Client: How does a minibinder grip a surface that mixes acidic side chains with exposed hydrophobic ones? That is the problem at this site on a Clan AA aspartic protease from Acidobacteriota.

The target, possibly one domain of the protein, is: MSSWSLAFSERIRYLSEAEGITIEVWLSSDEDTIIPIDAKLDTASTFCVFKPQYAALLGLDLEKGSRERIRTATGSFIAFGHEVTLTVEDLEWPATVYFAADESFPINVVGRVGFIDRPRIGLVDYESLLYLNAYENSLI

The starting binder is: EKIKFRQNPNSKKPPFVRIGDKLYAARPKEGVKIEWNGAKIVVLVFDDIDEVKKFFDLKEVKV

Modelled complex:
């Protein structure tokens, strides 16, 4: 009989009754400003997408980022990609994240590229726990 | 719920902090000296907003 075990260095307890699985991430772009953002974990999203107001707070010129049309189940929207440092607990990594063009964009999400694809992730939703470990420490 | 501050120790900008569902710019009160420990990013932890307000003036930032 085979089994698998994974080790994790970080653990986030999220609110069990919140709309979606929401965690706090921190973004920085030039080491001068670091901003906390509540973002929904969305395994169905290819990208991490944040409200455009965060780009302004980071000192980013929104439209100088790489333009992307991001598709959803109900349509699409325009967003602009920027290189940032993403921090969650004691883990950090460089990532390209997107800022929506629409100032009314409703919900920040962290998706596959730039979040889910970076750390090892363990989700135990019946305990409201999200476990994380840096990719290079995954050999244990 | 604990409230965390993260800041580049060389930054001239006020740190940002999230309390509840709101974002604030947190400026140290006049006469208050905050010593950020760490080489890159410094973390401070407070028990609640009243403790934060002892050292910082908070201005809500709309996001």
């Amino acid at each position: 009989m085979s089994s698998w075990s994974l080790a994790f260095s970080e653990r986030i307890r999220y609110l069990s009754e919140a709309e979606g699985i929401t965690i706090e991430v921190w973004l920085s772009s030039d080491e001068d400003t670091i901003i906390p953002i509540d973002a929904k974990l969305d395994t169905a999203s290819t990208f991490c997408v944040f409200k455009p107001q965060y780009a302004a707070l980071l000192g980013l010129d929104l439209e100088k980022g790489s333009r992307e049309r991001i598709r959803t189940a109900t349509g699409s929207f325009i967003a602009f990609g920027h290189e940032v440092t993403l921090t969650v607990e004691d883990l950090e990594w460089p990532a390209t994240v997107y800022f929506a063009a629409d100032e009314s964009f409703p919900i920040n999400v962290v998706g596959r590229v730039g979040f889910i694809d970076r750390p090892r992730i363990g989700l135990v939703d019946y305990e409201s726990l999200l476990y994380l470990n840096a990719y290079e420490n995954s050999l244990i | 719920e604990k409230i965390k501050f993260r800041q580049n120790p060389n930054s001239k900008k006020p740190p940002f902090v999230r309390i509840g569902d709101k974002l604030y710019a947190a400026r140290p009160k006049e006469g208050v000296k905050i010593e950020w420990n760490g080489a890159k990013i410094v973390v401070l932890v407070f028990d609640d907003i009243d403790e934060v307000k002892k050292f910082f003036d908070l201005k809500e930032v709309k996001v």

Consultant: It needs polar partners for the acids and nonpolar cover for the greasy parts. The target presents an acidic loop, D30 to D32, leading into I34, I35 and P36. It also offers W26 on a strand, E89 in a loop, and Y54 and L57 on a helix. None of these binders has been made or assayed, so every structure and binding effect is a prediction.

Client: The first candidate is N8->F, in a binder loop. How does it fare?

Consultant: It is predicted to boost binding greatly. The asparagine meets only target E31, hydrogen bonding to its backbone. Phenylalanine gives up that bond but lies against target S28 and the stretch from E31 to I34. Broad coverage by a ring probably outweighs a hydrogen bond that water can replace. This becomes the baseline.

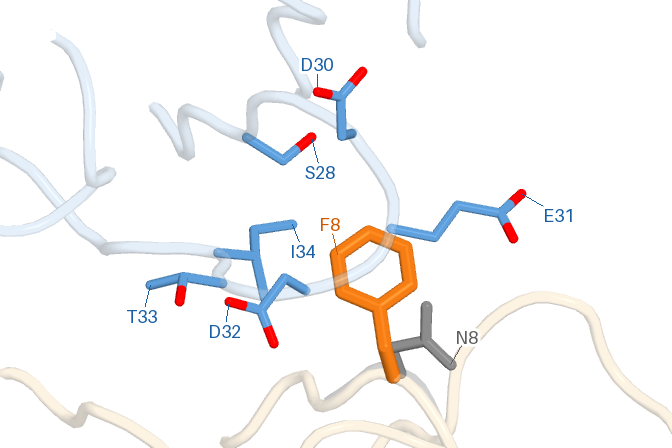
N8->F beside target S28 and D30 to I34, with the old side chain gray, the new one orange and target residues blue. Throughout, dashed lines are the polar contacts of just the one model drawn; only those that persist from model to model count as bonds in the text.

Client: What about adding K4->R and F5->I, on the binder's first strand?

Consultant: The pair is computed to be favorable. Arginine keeps lysine's salt bridge to target E89, and either residue at position 5 only grazes target W26. Binder F16 gains contact with target P36, but these modest shifts don't clearly explain the gain, and neither mutation can claim it alone. Both join F8 in the baseline.

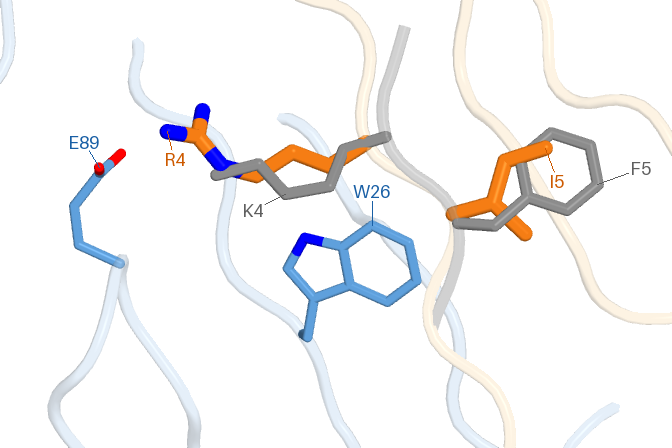
K4->R and F5->I with target W26 and E89.

Client: And F55->L, in the binder's helix?

Consultant: It is level with the baseline by the score. Neither side chain has a lasting contact with the target, and F55 stays.

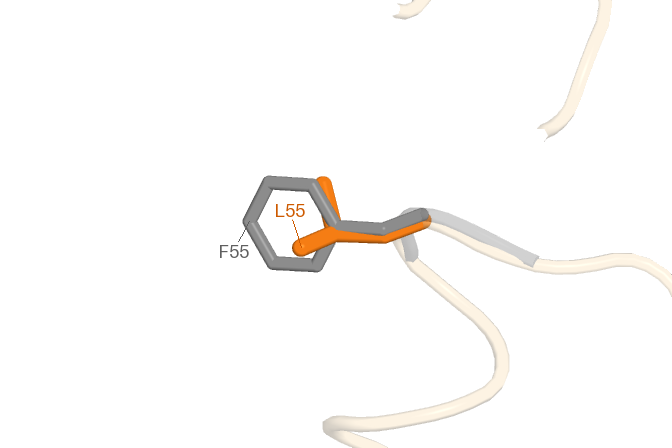
F55->L, with no target residue close enough to draw.

Client: How about R18->K on the second strand, with E35->D in a loop?

Consultant: Predicted binding is essentially unchanged, so neither is kept. Binder R18 hydrogen bonds to target Y54 and the P36 backbone. Lysine trades those bonds for a salt bridge to target D38, perhaps an even exchange. Binder position 35 stays off the interface.

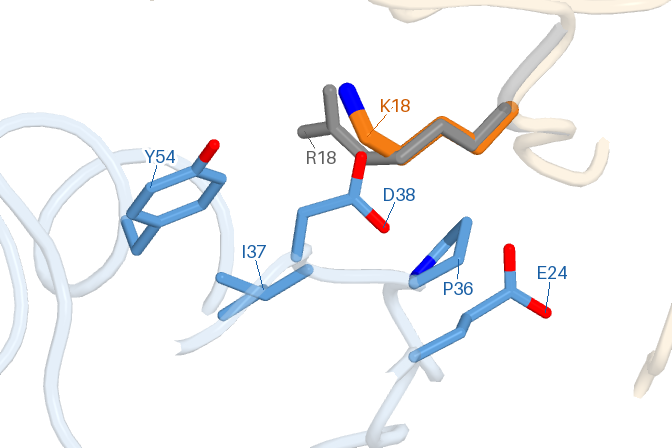
R18->K among target P36, D38 and Y54.

Client: What does the loop mutation S11->A do?

Consultant: It is computed to be neutral and is left out. Alanine still touches target D32 but loses serine's hydrogen bonds to it, and binder K13 loses its salt bridge there. New links may compensate: a backbone hydrogen bond from binder K12 to D32, and a salt bridge from binder K40 to target E92.

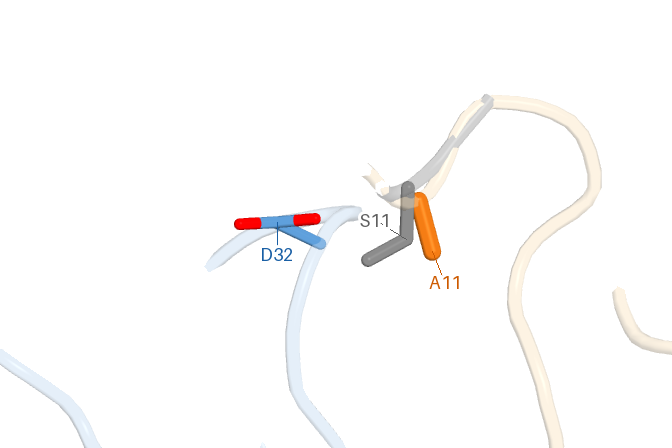
S11->A next to target D32.

Client: And E51->D, in the helix?

Consultant: The complex is predicted to be about as stable as before. Neither acid engages the target steadily, so the baseline stands.

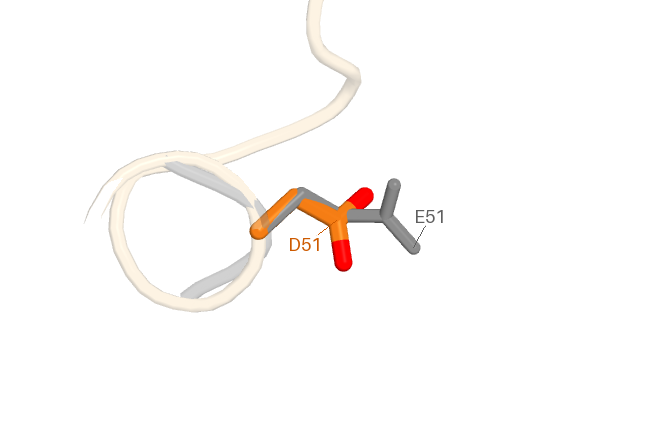
E51->D, with no target residue within drawing range.

Client: What happens with K13->Q, in a loop?

Consultant: This candidate ties by the score and isn't adopted. Lysine forms a salt bridge with target D32 and a hydrogen bond with T33, whereas glutamine only brushes them. Binder F16 also slips off target P36 and L57, while binder K12 gains a backbone bond to D32. The charge at position 13 appears dispensable.

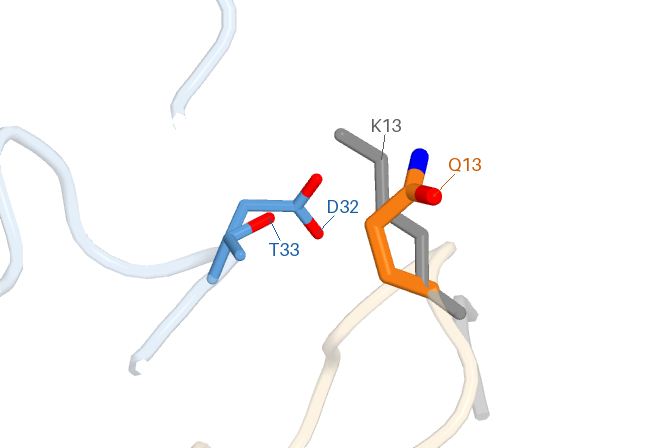
K13->Q near target D32 and T33.

Client: And next door, K12->R?

Consultant: No real change in binding is predicted. Both positive side chains merely skim target D32, so arginine seems to add nothing, and K12 remains.

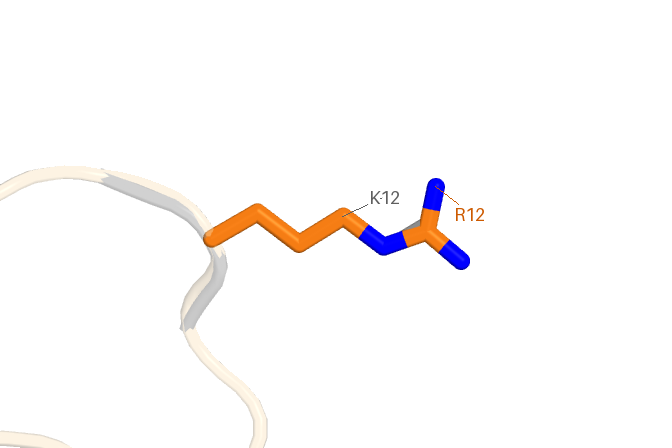
K12->R, with no target residue near enough to show.

Client: Back on the first strand, how does R6->S do?

Consultant: It is predicted to destabilize the complex. Arginine rests against target W26 and I34 and hydrogen bonds to the E89 backbone. Serine retains only the W26 contact, and binder F8 and S11 lose some of their hold on the acidic loop. Serine is probably too short to span this patch, and R6 stays.

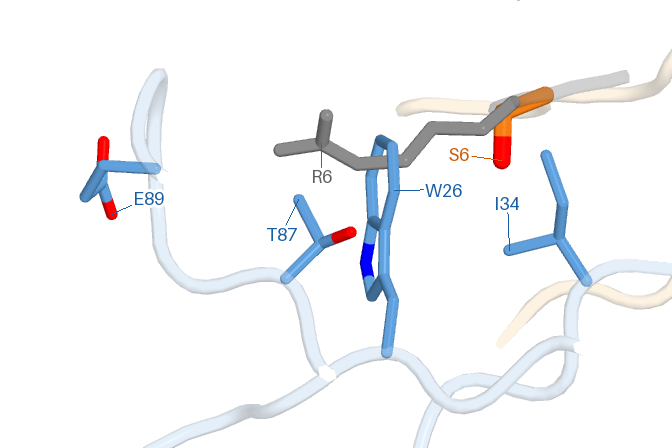
R6->S with target W26, I34, T87 and E89.

Client: Suppose R18->K comes with the loop mutation W36->H?

Consultant: Together they are computed to be neutral, leaving the baseline as it is. Lysine again swaps arginine's hydrogen bonds for a salt bridge to target D38. Neither ring at binder position 36 settles against the target.

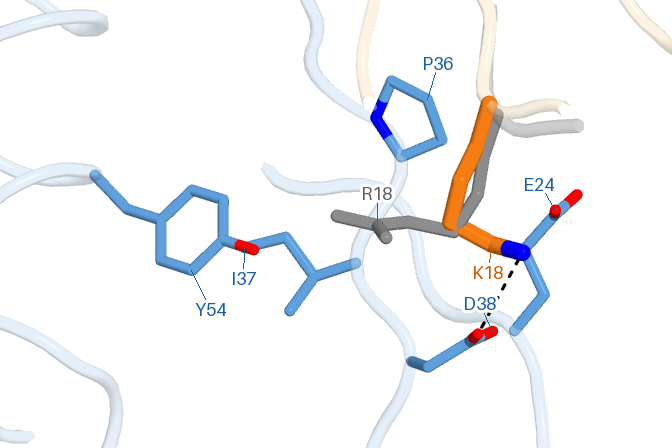
R18->K facing target P36 to D38 and Y54.

Client: And S11->A combined with R18->K?

Consultant: That is neither superior nor inferior by the score, and isn't carried forward. The hydrogen bonds of binder S11 and R18 go, as do the salt bridges of R4 and K13. In return, K18 pairs with target D38 and touches I37, and binder K12 bonds to target D32. These polar contacts seem fairly interchangeable.

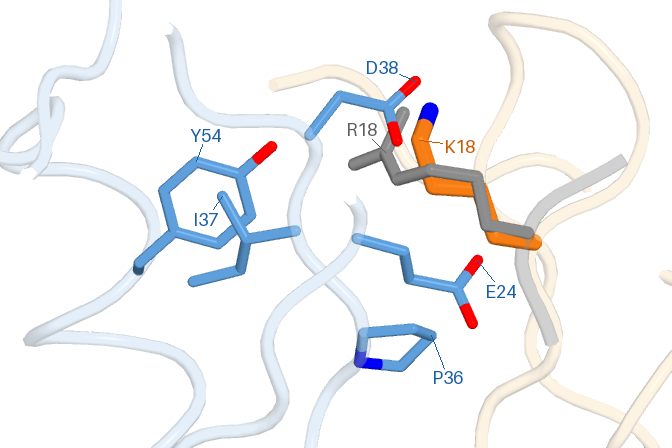
R18->K alongside target P36, I37, D38 and Y54.

Client: What about R4->I, with L23->M on the third strand?

Consultant: Predicted binding holds steady, and so does the baseline. Isoleucine replaces the salt bridge to target E89 with nonpolar contact to W26. Methionine keeps leucine's contact with target P36 but reaches Y54 instead of I35. Gains and losses may roughly cancel.

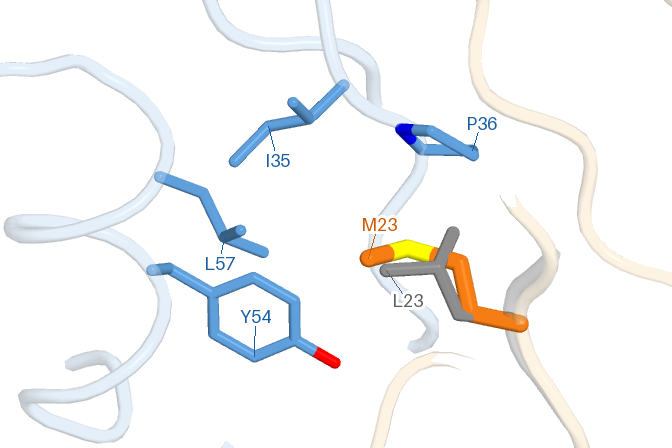
L23->M amid target I35, P36, Y54 and L57.

Client: How do F8->L and L23->D fare together?

Consultant: They are computed to be strongly unfavorable and are dropped. In the baseline, F8 covers target S28 and D30 to I34, while L23 sits against target I35 and P36. The mutant cannot be placed reliably, so its contacts are unknown. Losing the ring and pressing a charge against hydrophobic residues are both plausible causes, but they can't be separated.

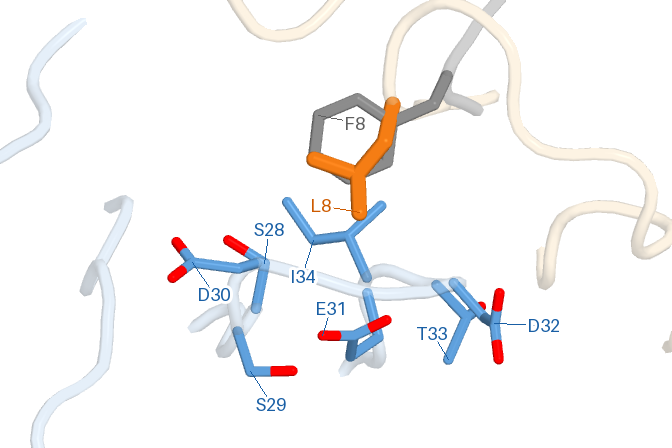
F8->L with target residues S28 to I34.

Client: And I5->W with F16->L, on the first and second strands?

Consultant: This candidate is inferior by the score, so the baseline holds. Binder F16 spans target T33, I35, P36 and L57, but leucine reaches only I35, which binder L23 now loses. Tryptophan, like isoleucine, scarcely meets target W26. Reduced hydrophobic coverage is the likelier cause, though a cost from the tryptophan can't be excluded.

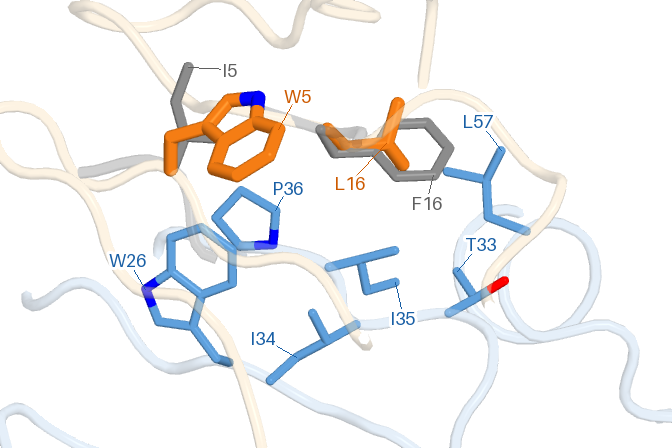
F16->L and I5->W with target W26, T33 to P36 and L57.

Client: What of V17->Y on the second strand, with V61->I near the C-terminus?

Consultant: They are predicted to diminish binding sharply, and neither is kept. The contacts don't explain it: before and after, position 17 hardly reaches target P36 and position 61 leans on target L57.

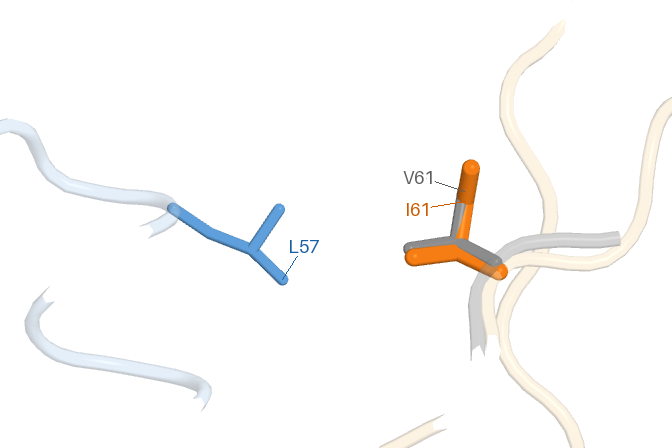
V61->I beside target L57.

Client: And E1->T with V63->F, at the binder's two ends?

Consultant: The computed effect is negligible, so the baseline is unchanged. Threonine loses a faint contact with target R13. Phenylalanine keeps valine's contacts with target Q53 and Y54 and adds L57, so extra contact need not mean a better prediction.

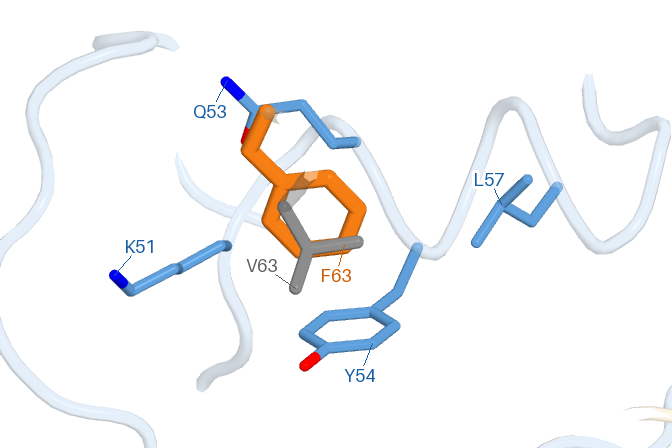
V63->F near target K51, Q53, Y54 and L57.

Client: How about R6->I with V61->Y?

Consultant: The pair is predicted to destabilize the complex severely and is set aside. Isoleucine keeps target W26 and I34 and adds P36, but cannot make arginine's hydrogen bond to the E89 backbone. Tyrosine still meets target L57, while binder V63 loses target Q53. New contacts, including a salt bridge from binder R4 to target E24, don't compensate. The missing hydrogen bond, also absent with serine, may matter, as may bulk at position 61.

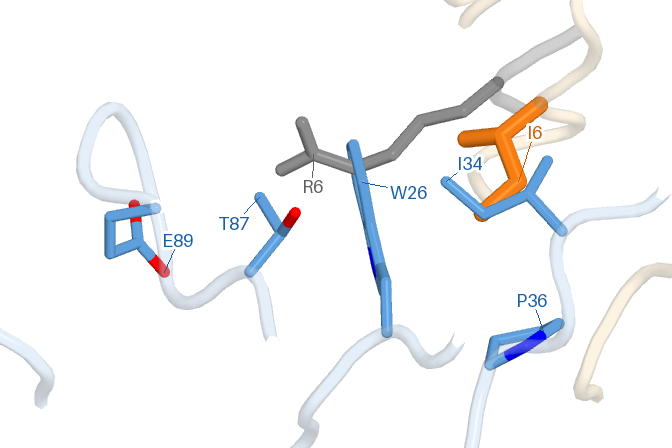
R6->I among target W26, I34, P36, T87 and E89.

Client: Which design comes out best overall?

Consultant: The one carrying N8->F, K4->R and F5->I. It is far superior to the start by the score, and its interface is predicted with confidence.

Its sequence is: EKIRIRQFPNSKKPPFVRIGDKLYAARPKEGVKIEWNGAKIVVLVFDDIDEVKKFFDLKEVKV

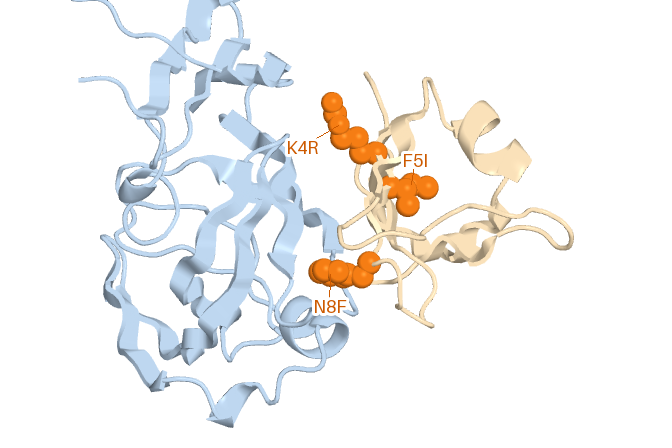
The whole final complex, with the target pale blue, the binder pale orange and side chains that differ from the start as orange spheres.

Client: So what does this target want from a binder?

Consultant: The predictions most clearly favor phenylalanine at binder position 8, spread along the target's acidic loop to I34, and arginine at 6, long enough to cover target W26 and I34 while bonding to the E89 backbone. Paired mutations suggest keeping an aromatic ring at 16 and a nonpolar residue at 23, over target I35 and P36, with compact valine at 61 against target L57.

Binder positions 4, 11, 13 and 18 supply polar contacts but tolerate the alternatives tried, and 63 accepts valine or phenylalanine. The predictions argue against shortening R6. Less certainly, since those mutations come in pairs, they also disfavor shrinking F8 or F16, putting an acid at 23, and enlarging V17 or V61.